# Side-chain replacements in a minibinder against a plasmid stabilization protein

The binder covers a largely helical surface of its target, a plasmid stabilization system protein from Alphaproteobacteria. Acidic side chains there lie beside small nonpolar residues, aromatic rings and an arginine. The 71-residue minibinder meets this surface mainly through its first and third helices.

Target sequence: MAFRLTPQAEMDIEEIASFIAVDSPSAAAGWYEKMLRRCRRLGEMPGLGVSRPEVRGGLRSLAAGNSLILYRQAADGAAEIVRVVHGARKWQDLLDG

Starting binder sequence: SSHISEEDARAAVRAFVAFLEEVRDLDPPPEELMRRHDEKAAQMEELSDDAKGLWRRVFRKYLRHMAAKRQ

A model of the two together, with the target as the first chain:
Amino acid sequence: MAFRLTPQAEMDIEEIASFIAVDSPSAAAGWYEKMLRRCRRLGEMPGLGVSRPEVRGGLRSLAAGNSLILYRQAADGAAEIVRVVHGARKWQDLLDG
Amino acid sequence: SSHISEEDARAAVRAFVAFLEEVRDLDPPPEELMRRHDEKAAQMEELSDDAKGLWRRVFRKYLRHMAAKRQ
């Protein structure tokens, strides 16, 4: 099974990579490559992350270094990456607006 | 909504890192930095249009973050 990024998840990833690059371009590259690797693993193994029913039914999370990937399994079986949060703080505010 | 291939994404990120390391000590103004970026991207024919798009989007956001830190 494949993975998909929502438009917001794409923007999250680009924002985080660009933020890290201010301090270290090489760290940004490493983070981005790790992120893609994790997303690919979620496509292969959607159950890899932790269920988060207390936030939304069907929502799951997977830690990737200092980042958290929020995703769900779509109806077609693909892993749909909903958000990516760096630093793992107040991510529920991002989902609630 | 299109997915960039993992290979294309890696190529874009490596080009981005190499570019930033090349210009980092020059500290050019944002407009000049974007011009240099576009020139470098145009020279890299091996990068797909999707990879160049990713690189440009990430780079534009990088400039915004740099500006915020320099205040």

All structures here are predicted, and every change in binding is a computational model's judgment of them rather than a measurement. Each round makes replacements in the working design, meaning the best binder so far.

1. What follows from p.Ala9Lys and p.Leu20Gln in helix 1, where the old residues touch target Tyr32 and Pro25 respectively, plus p.Lys61Tyr in helix 3, where lysine touches target Glu15 and forms a salt bridge with Glu14? The variant is far inferior by the score and is dropped. It cannot be placed reliably on the target. Lost charge pairing and newly polar packing positions are both plausible causes.

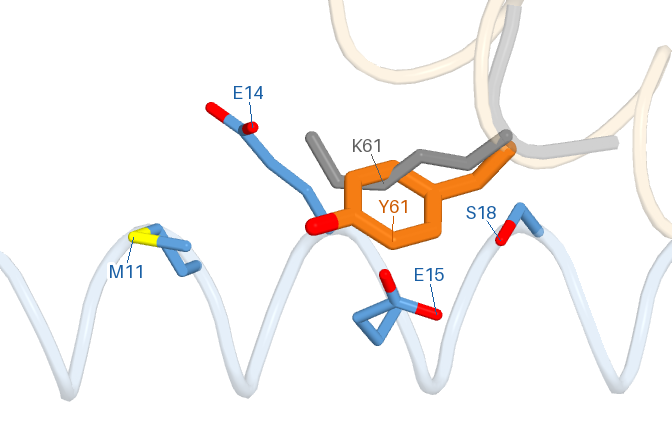
Replacement p.Lys61Tyr, overlaid on the earlier pose, with the old side chain gray, the new one orange and target Met11, Glu14, Glu15 and Ser18 blue. In every panel, a dashed line is a polar contact in that particular model; some don't hold up in repeat predictions, and the text doesn't count them.

2. Binder loop residue His3 touches target Arg4, Val13 in helix 1 rests against target Ala29 and Tyr32, and Arg57 in helix 3 pairs with target Glu14. How do p.His3Phe, p.Val13Tyr and p.Arg57Tyr fare together? A much weaker binder is expected, so none is kept. No dependable pose emerges, though crowding at position 13 or the missing charge at 57 could be responsible.

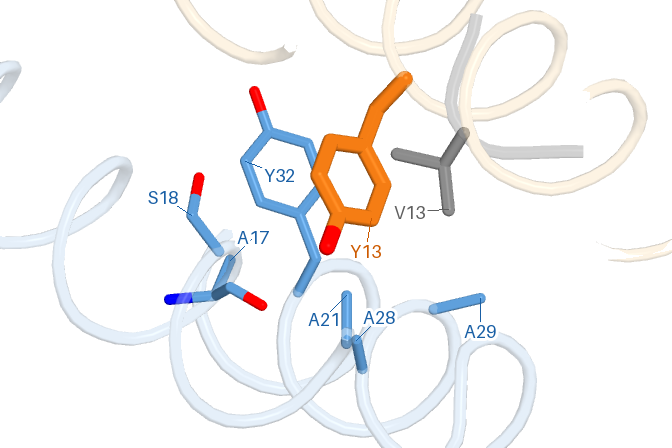
Replacement p.Val13Tyr near target Ala21, Ala28, Ala29 and Tyr32.

3. What happens with p.Ser1Arg, at a binder terminus lacking steady target contact, and p.Glu6Tyr, at a helix 1 glutamate paired with target Arg40? The result is inferior by the score and is set aside. Binder Arg1 stays free, while Tyr6 lies against target Leu36 and Arg40. Aromatic packing may be a poor substitute for the salt bridge.

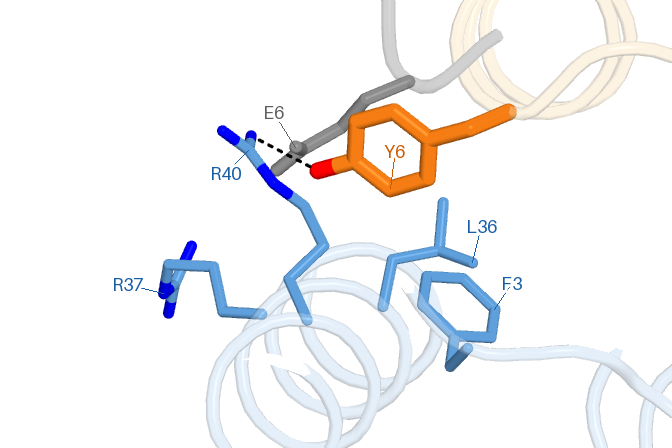
Replacement p.Glu6Tyr with target Phe3, Leu36, Arg37 and Arg40.

4. Binder Met66, late in helix 3, leans on target Val22. What does p.Met66Arg do? It is superior by the score and enters the working design. The arginine only grazes Val22, and binder His65 loses a hydrogen bond to target Ser18, so the contacts do not explain the gain.

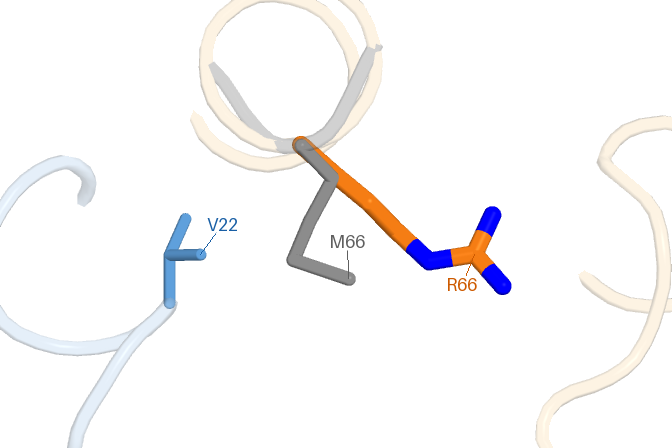
Replacement p.Met66Arg beside target Val22.

5. Binder Glu6 now touches target Leu36 while pairing with Arg40, and Leu54 in helix 3 contacts target Glu14. What comes of p.Glu6Lys with p.Leu54His? This is expected to be a far weaker binder and is discarded. His54 hydrogen-bonds to target Glu14 and Tyr32, but Lys6 lies against Arg40. Trading attraction for like charges probably hurts, although the histidine may share the blame.

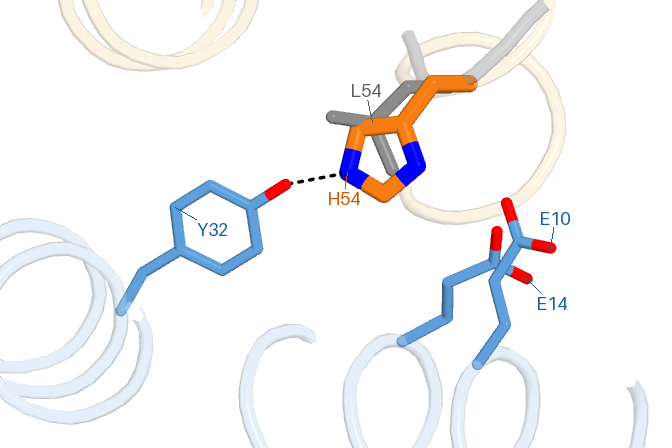
Replacement p.Leu54His among target Glu10, Glu14 and Tyr32.

6. Binder Ala9 touches target Tyr32; in helix 3, Tyr62 covers target Ala21 and Val22, while His65 hydrogen-bonds to target Glu15 and contacts Ser18 and Phe19. What is the effect of p.Ala9Thr, p.Tyr62Pro and p.His65Asn? By the score the combination is far inferior, and the working design stands. Its placement is uncertain. Proline may distort the helix, besides removing a ring from a nonpolar patch.

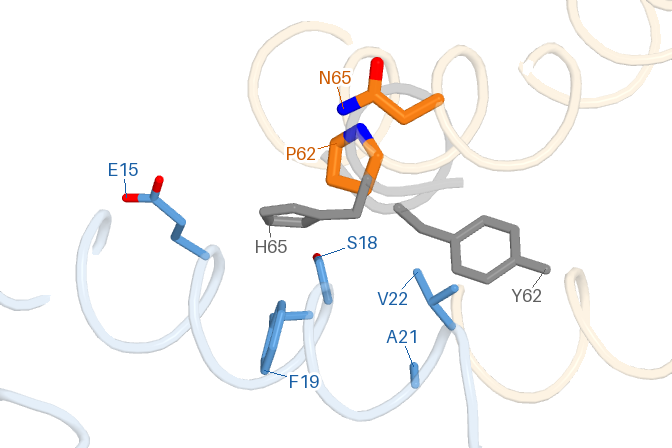
Replacements p.Tyr62Pro and p.His65Asn with target Glu15, Ser18, Phe19, Ala21 and Val22.

7. Near the end of helix 3, binder Lys69 touches target Phe19 and Val22 and pairs with Asp23. Does p.Lys69Arg matter? The variant is about level by the score, so lysine stays. Arginine gives up the Phe19 contact but keeps the other two, suggesting that either long, positive side chain serves.

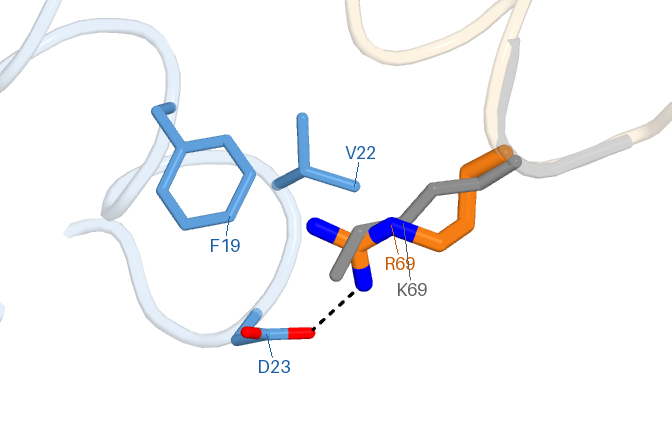
Replacement p.Lys69Arg with target Phe19, Val22 and Asp23.

8. What if p.Lys69Arg, at that same salt bridge, comes with p.Arg24Ile, in a loop that brushes target Pro25, and p.Pro30Asp, off the interface in helix 2? Predicted binding is about unchanged, and none is retained. Binder Ile24 settles against Pro25, Arg69 pairs with target Asp23, and binder Arg14 gains a salt bridge to target Glu33. Added contacts apparently need not bring a net benefit.

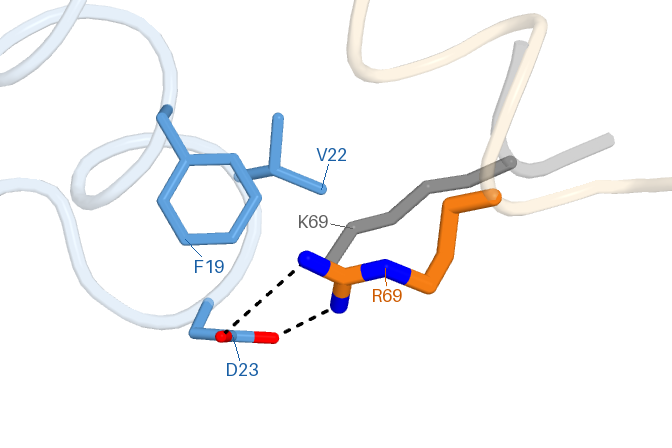
Replacement p.Lys69Arg in this combination, beside target Phe19, Val22 and Asp23.

9. Binder Val13 contacts target Ala29 and Tyr32, Arg24 skims target Pro25, and Val58 in helix 3 meets target Glu14 and Ser18. How does the design respond to p.Val13Leu, p.Arg24Gly and p.Val58Leu? It is expected to be a stronger binder, and all three carry forward. Leu13 keeps the same partners, Gly24 has no steady contact, and Leu58 rests on Glu14. The larger leucines may fill the interface better, but no replacement is tested alone.

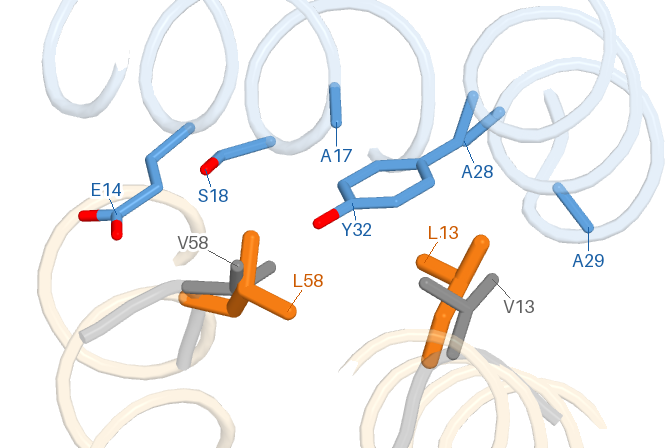
Replacements p.Val13Leu and p.Val58Leu facing target Glu14, Ser18, Ala29 and Tyr32.

10. With binder Leu20 against target Pro25 and Gly24 lacking a partner, what do p.Leu20Val and p.Gly24Arg bring? The pair is superior by the score and joins the working design. Both new residues touch Pro25, and Arg24 hydrogen-bonds to the backbone of target Asp23, although binder contacts with target Tyr32 from Ala9 and Glu33 from Arg10 disappear. The smaller valine may let the loop approach more closely.

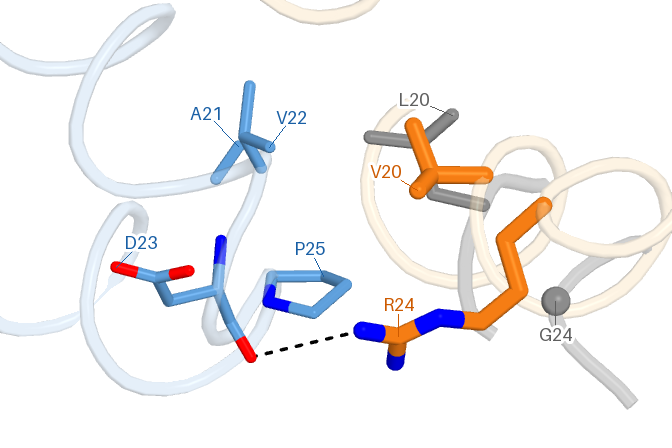
Replacements p.Gly24Arg and p.Leu20Val near target Ala21, Val22, Asp23 and Pro25.

11. Binder His3 now touches target Leu5, Glu6 pairs with target Arg40, and Val20 meets target Pro25. Where do p.His3Gly, p.Glu6Asn and p.Val20Met lead? A weaker binder is expected, and the set is dropped. Gly3 loses contact, Asn6 offers Arg40 a neutral hydrogen bond, and Met20 touches Pro25 while binder Glu21 and Arg24 no longer pack there. Any of these losses could contribute.

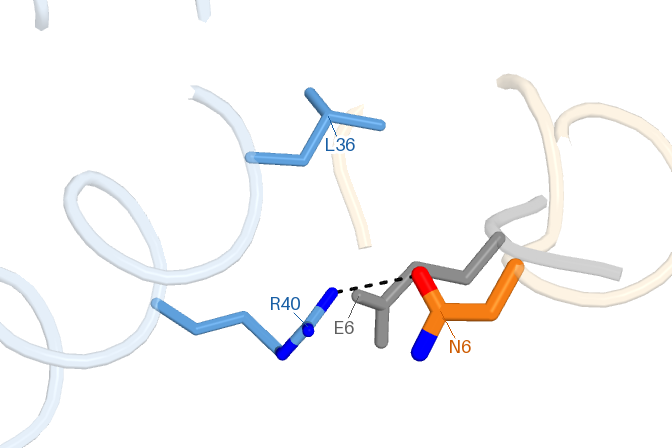
Replacement p.Glu6Asn beside target Leu36 and Arg40.

12. Binder Arg57 lies against target Glu14 and forms a salt bridge with it. How does p.Arg57His compare? It is far inferior by the score, so arginine remains. Histidine still touches Glu14 and hydrogen-bonds to it, but is shorter and mostly uncharged. Because this replacement stands alone, it points to a need for positive charge with enough reach.

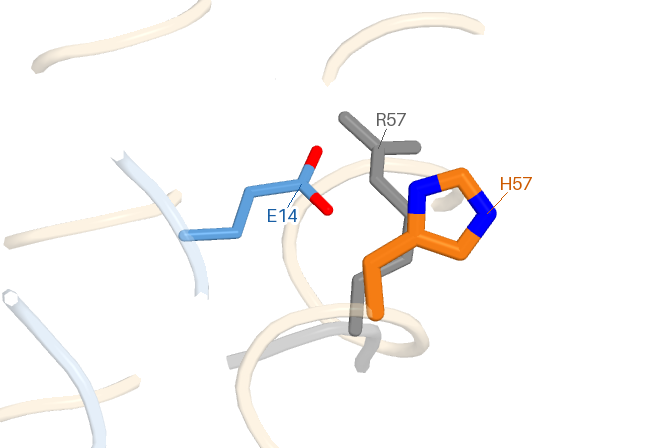
Replacement p.Arg57His opposite target Glu14.

13. What results from p.Arg24Ala and p.Leu54Tyr, given that the arginine engages target Pro25 and the Asp23 backbone, and the leucine touches target Glu14? The score barely moves, and neither is adopted. Ala24 loses both contacts, Tyr54 stays against Glu14, and binder Arg10 pairs with target Glu33 while nearing the like-charged Arg40. The loop contacts may be dispensable, or their loss may be offset.

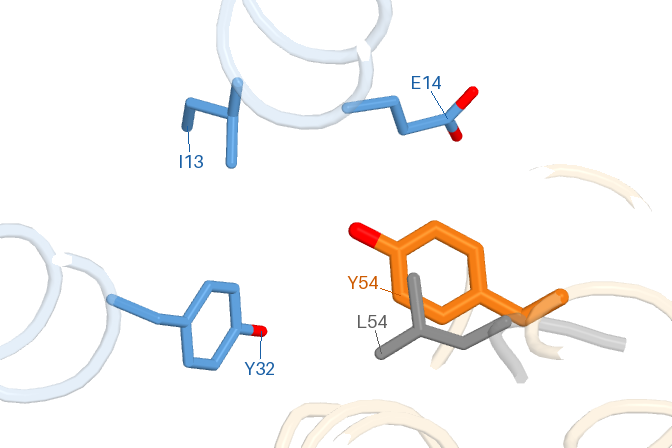
Replacement p.Leu54Tyr with target Ile13, Glu14 and Tyr32.

14. Binder Glu45 sits in a loop with no steady target contact. What does p.Glu45Pro change? The variant is expected to be a stronger binder and becomes the working design. Pro45 also lacks a partner, while binder His3 gains a hydrogen bond to the backbone of target Phe3. Proline might stiffen the loop, or removing an acid might suit this acidic surface, but either effect would be indirect.

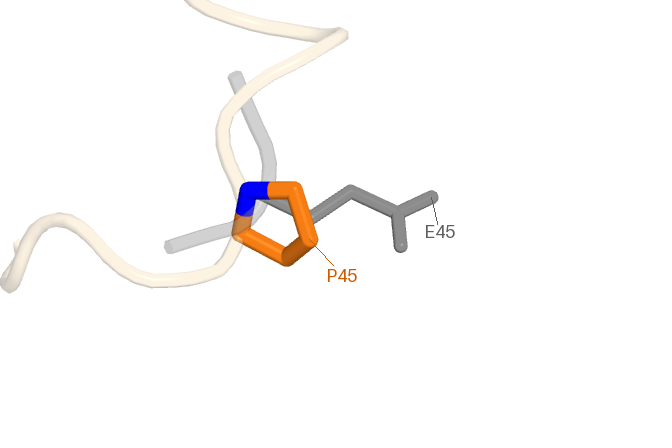
Replacement p.Glu45Pro, with no target residue near enough to draw.

15. Binder Ser1 has no lasting partner, and Glu6 pairs with target Arg40. How do p.Ser1His and p.Glu6Asp perform? They roughly tie with the working design by the score and are not kept. His1 reaches target Pro7, binder His3 loses its backbone hydrogen bond to the target, and Asp6 preserves the salt bridge. Charge seems to matter more than length at position 6.

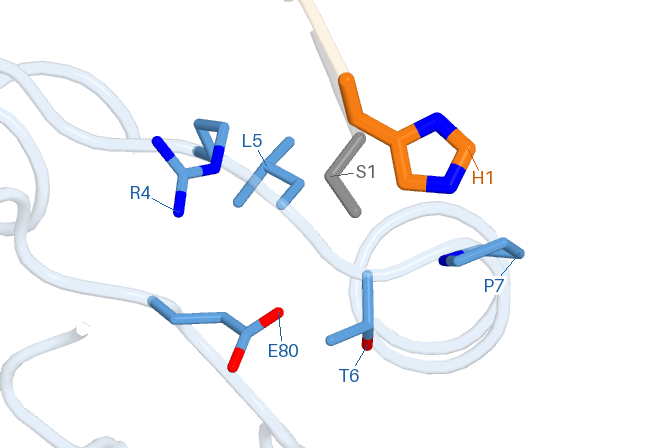
Replacement p.Ser1His near target Arg4, Leu5, Thr6, Pro7 and Glu80.

16. Binder Arg66 makes only glancing contact with target Val22. What follows from p.Arg66Val? Expected binding is much the same, and arginine stays. Valine is similarly peripheral, and target Ser18 regains a hydrogen bond from binder His65 while losing one with the Leu58 backbone. Positive charge is therefore unlikely to explain the gain in round 4 by itself.

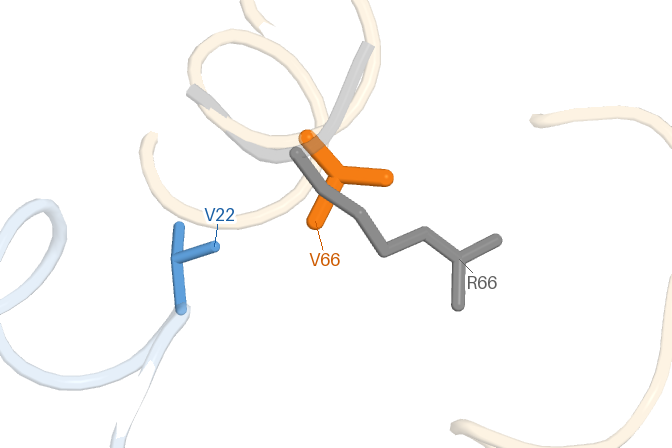
Replacement p.Arg66Val beside target Val22.

The best design overall comes from round 14 and is far superior to the start by the score, with a confidently predicted interface. It carries p.Val13Leu, p.Leu20Val, p.Glu45Pro, p.Val58Leu and p.Met66Arg.

Final binder sequence: SSHISEEDARAALRAFVAFVEEVRDLDPPPEELMRRHDEKAAQMPELSDDAKGLWRRLFRKYLRHRAAKRQ

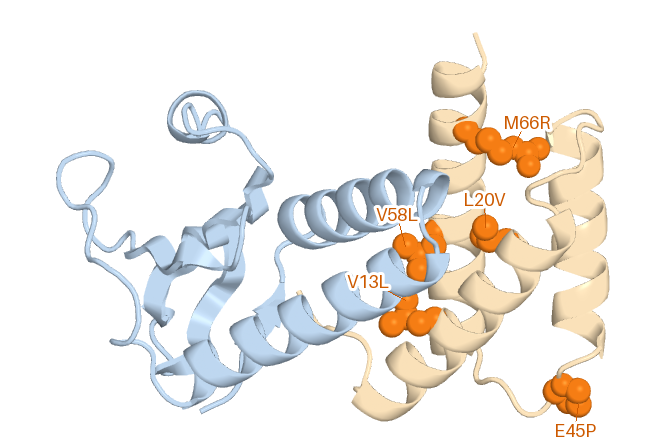
The final complex, with the target pale blue, the binder pale orange and side chains that differ from the start as orange spheres.

Against this target, the predictions favor complementary charges around a nonpolar center. Long, positive side chains at binder positions 57, 61, 64 and 69 meet target Glu10, Glu14, Glu15 and Asp23, with the clearest evidence for Arg57. An acid at binder position 6 appears to suit target Arg40, though it is only ever changed in combination.

For packing, the predictions favor aliphatic residues at binder positions 13, 20 and 58: leucine against target Ala29 and Tyr32, valine against Pro25, and leucine against Glu14. The rings of binder Phe16, Tyr62 and His65 cover the target helix from Glu15 to Val22. Away from the interface, proline is favored at binder position 45.

The changes to avoid are those that remove the reach and charge of binder Arg57 and, on the less direct evidence of combined replacements, a neutral or positive residue at 6, tyrosine at 13, polar residues at 9 and 20, or proline within helix 3.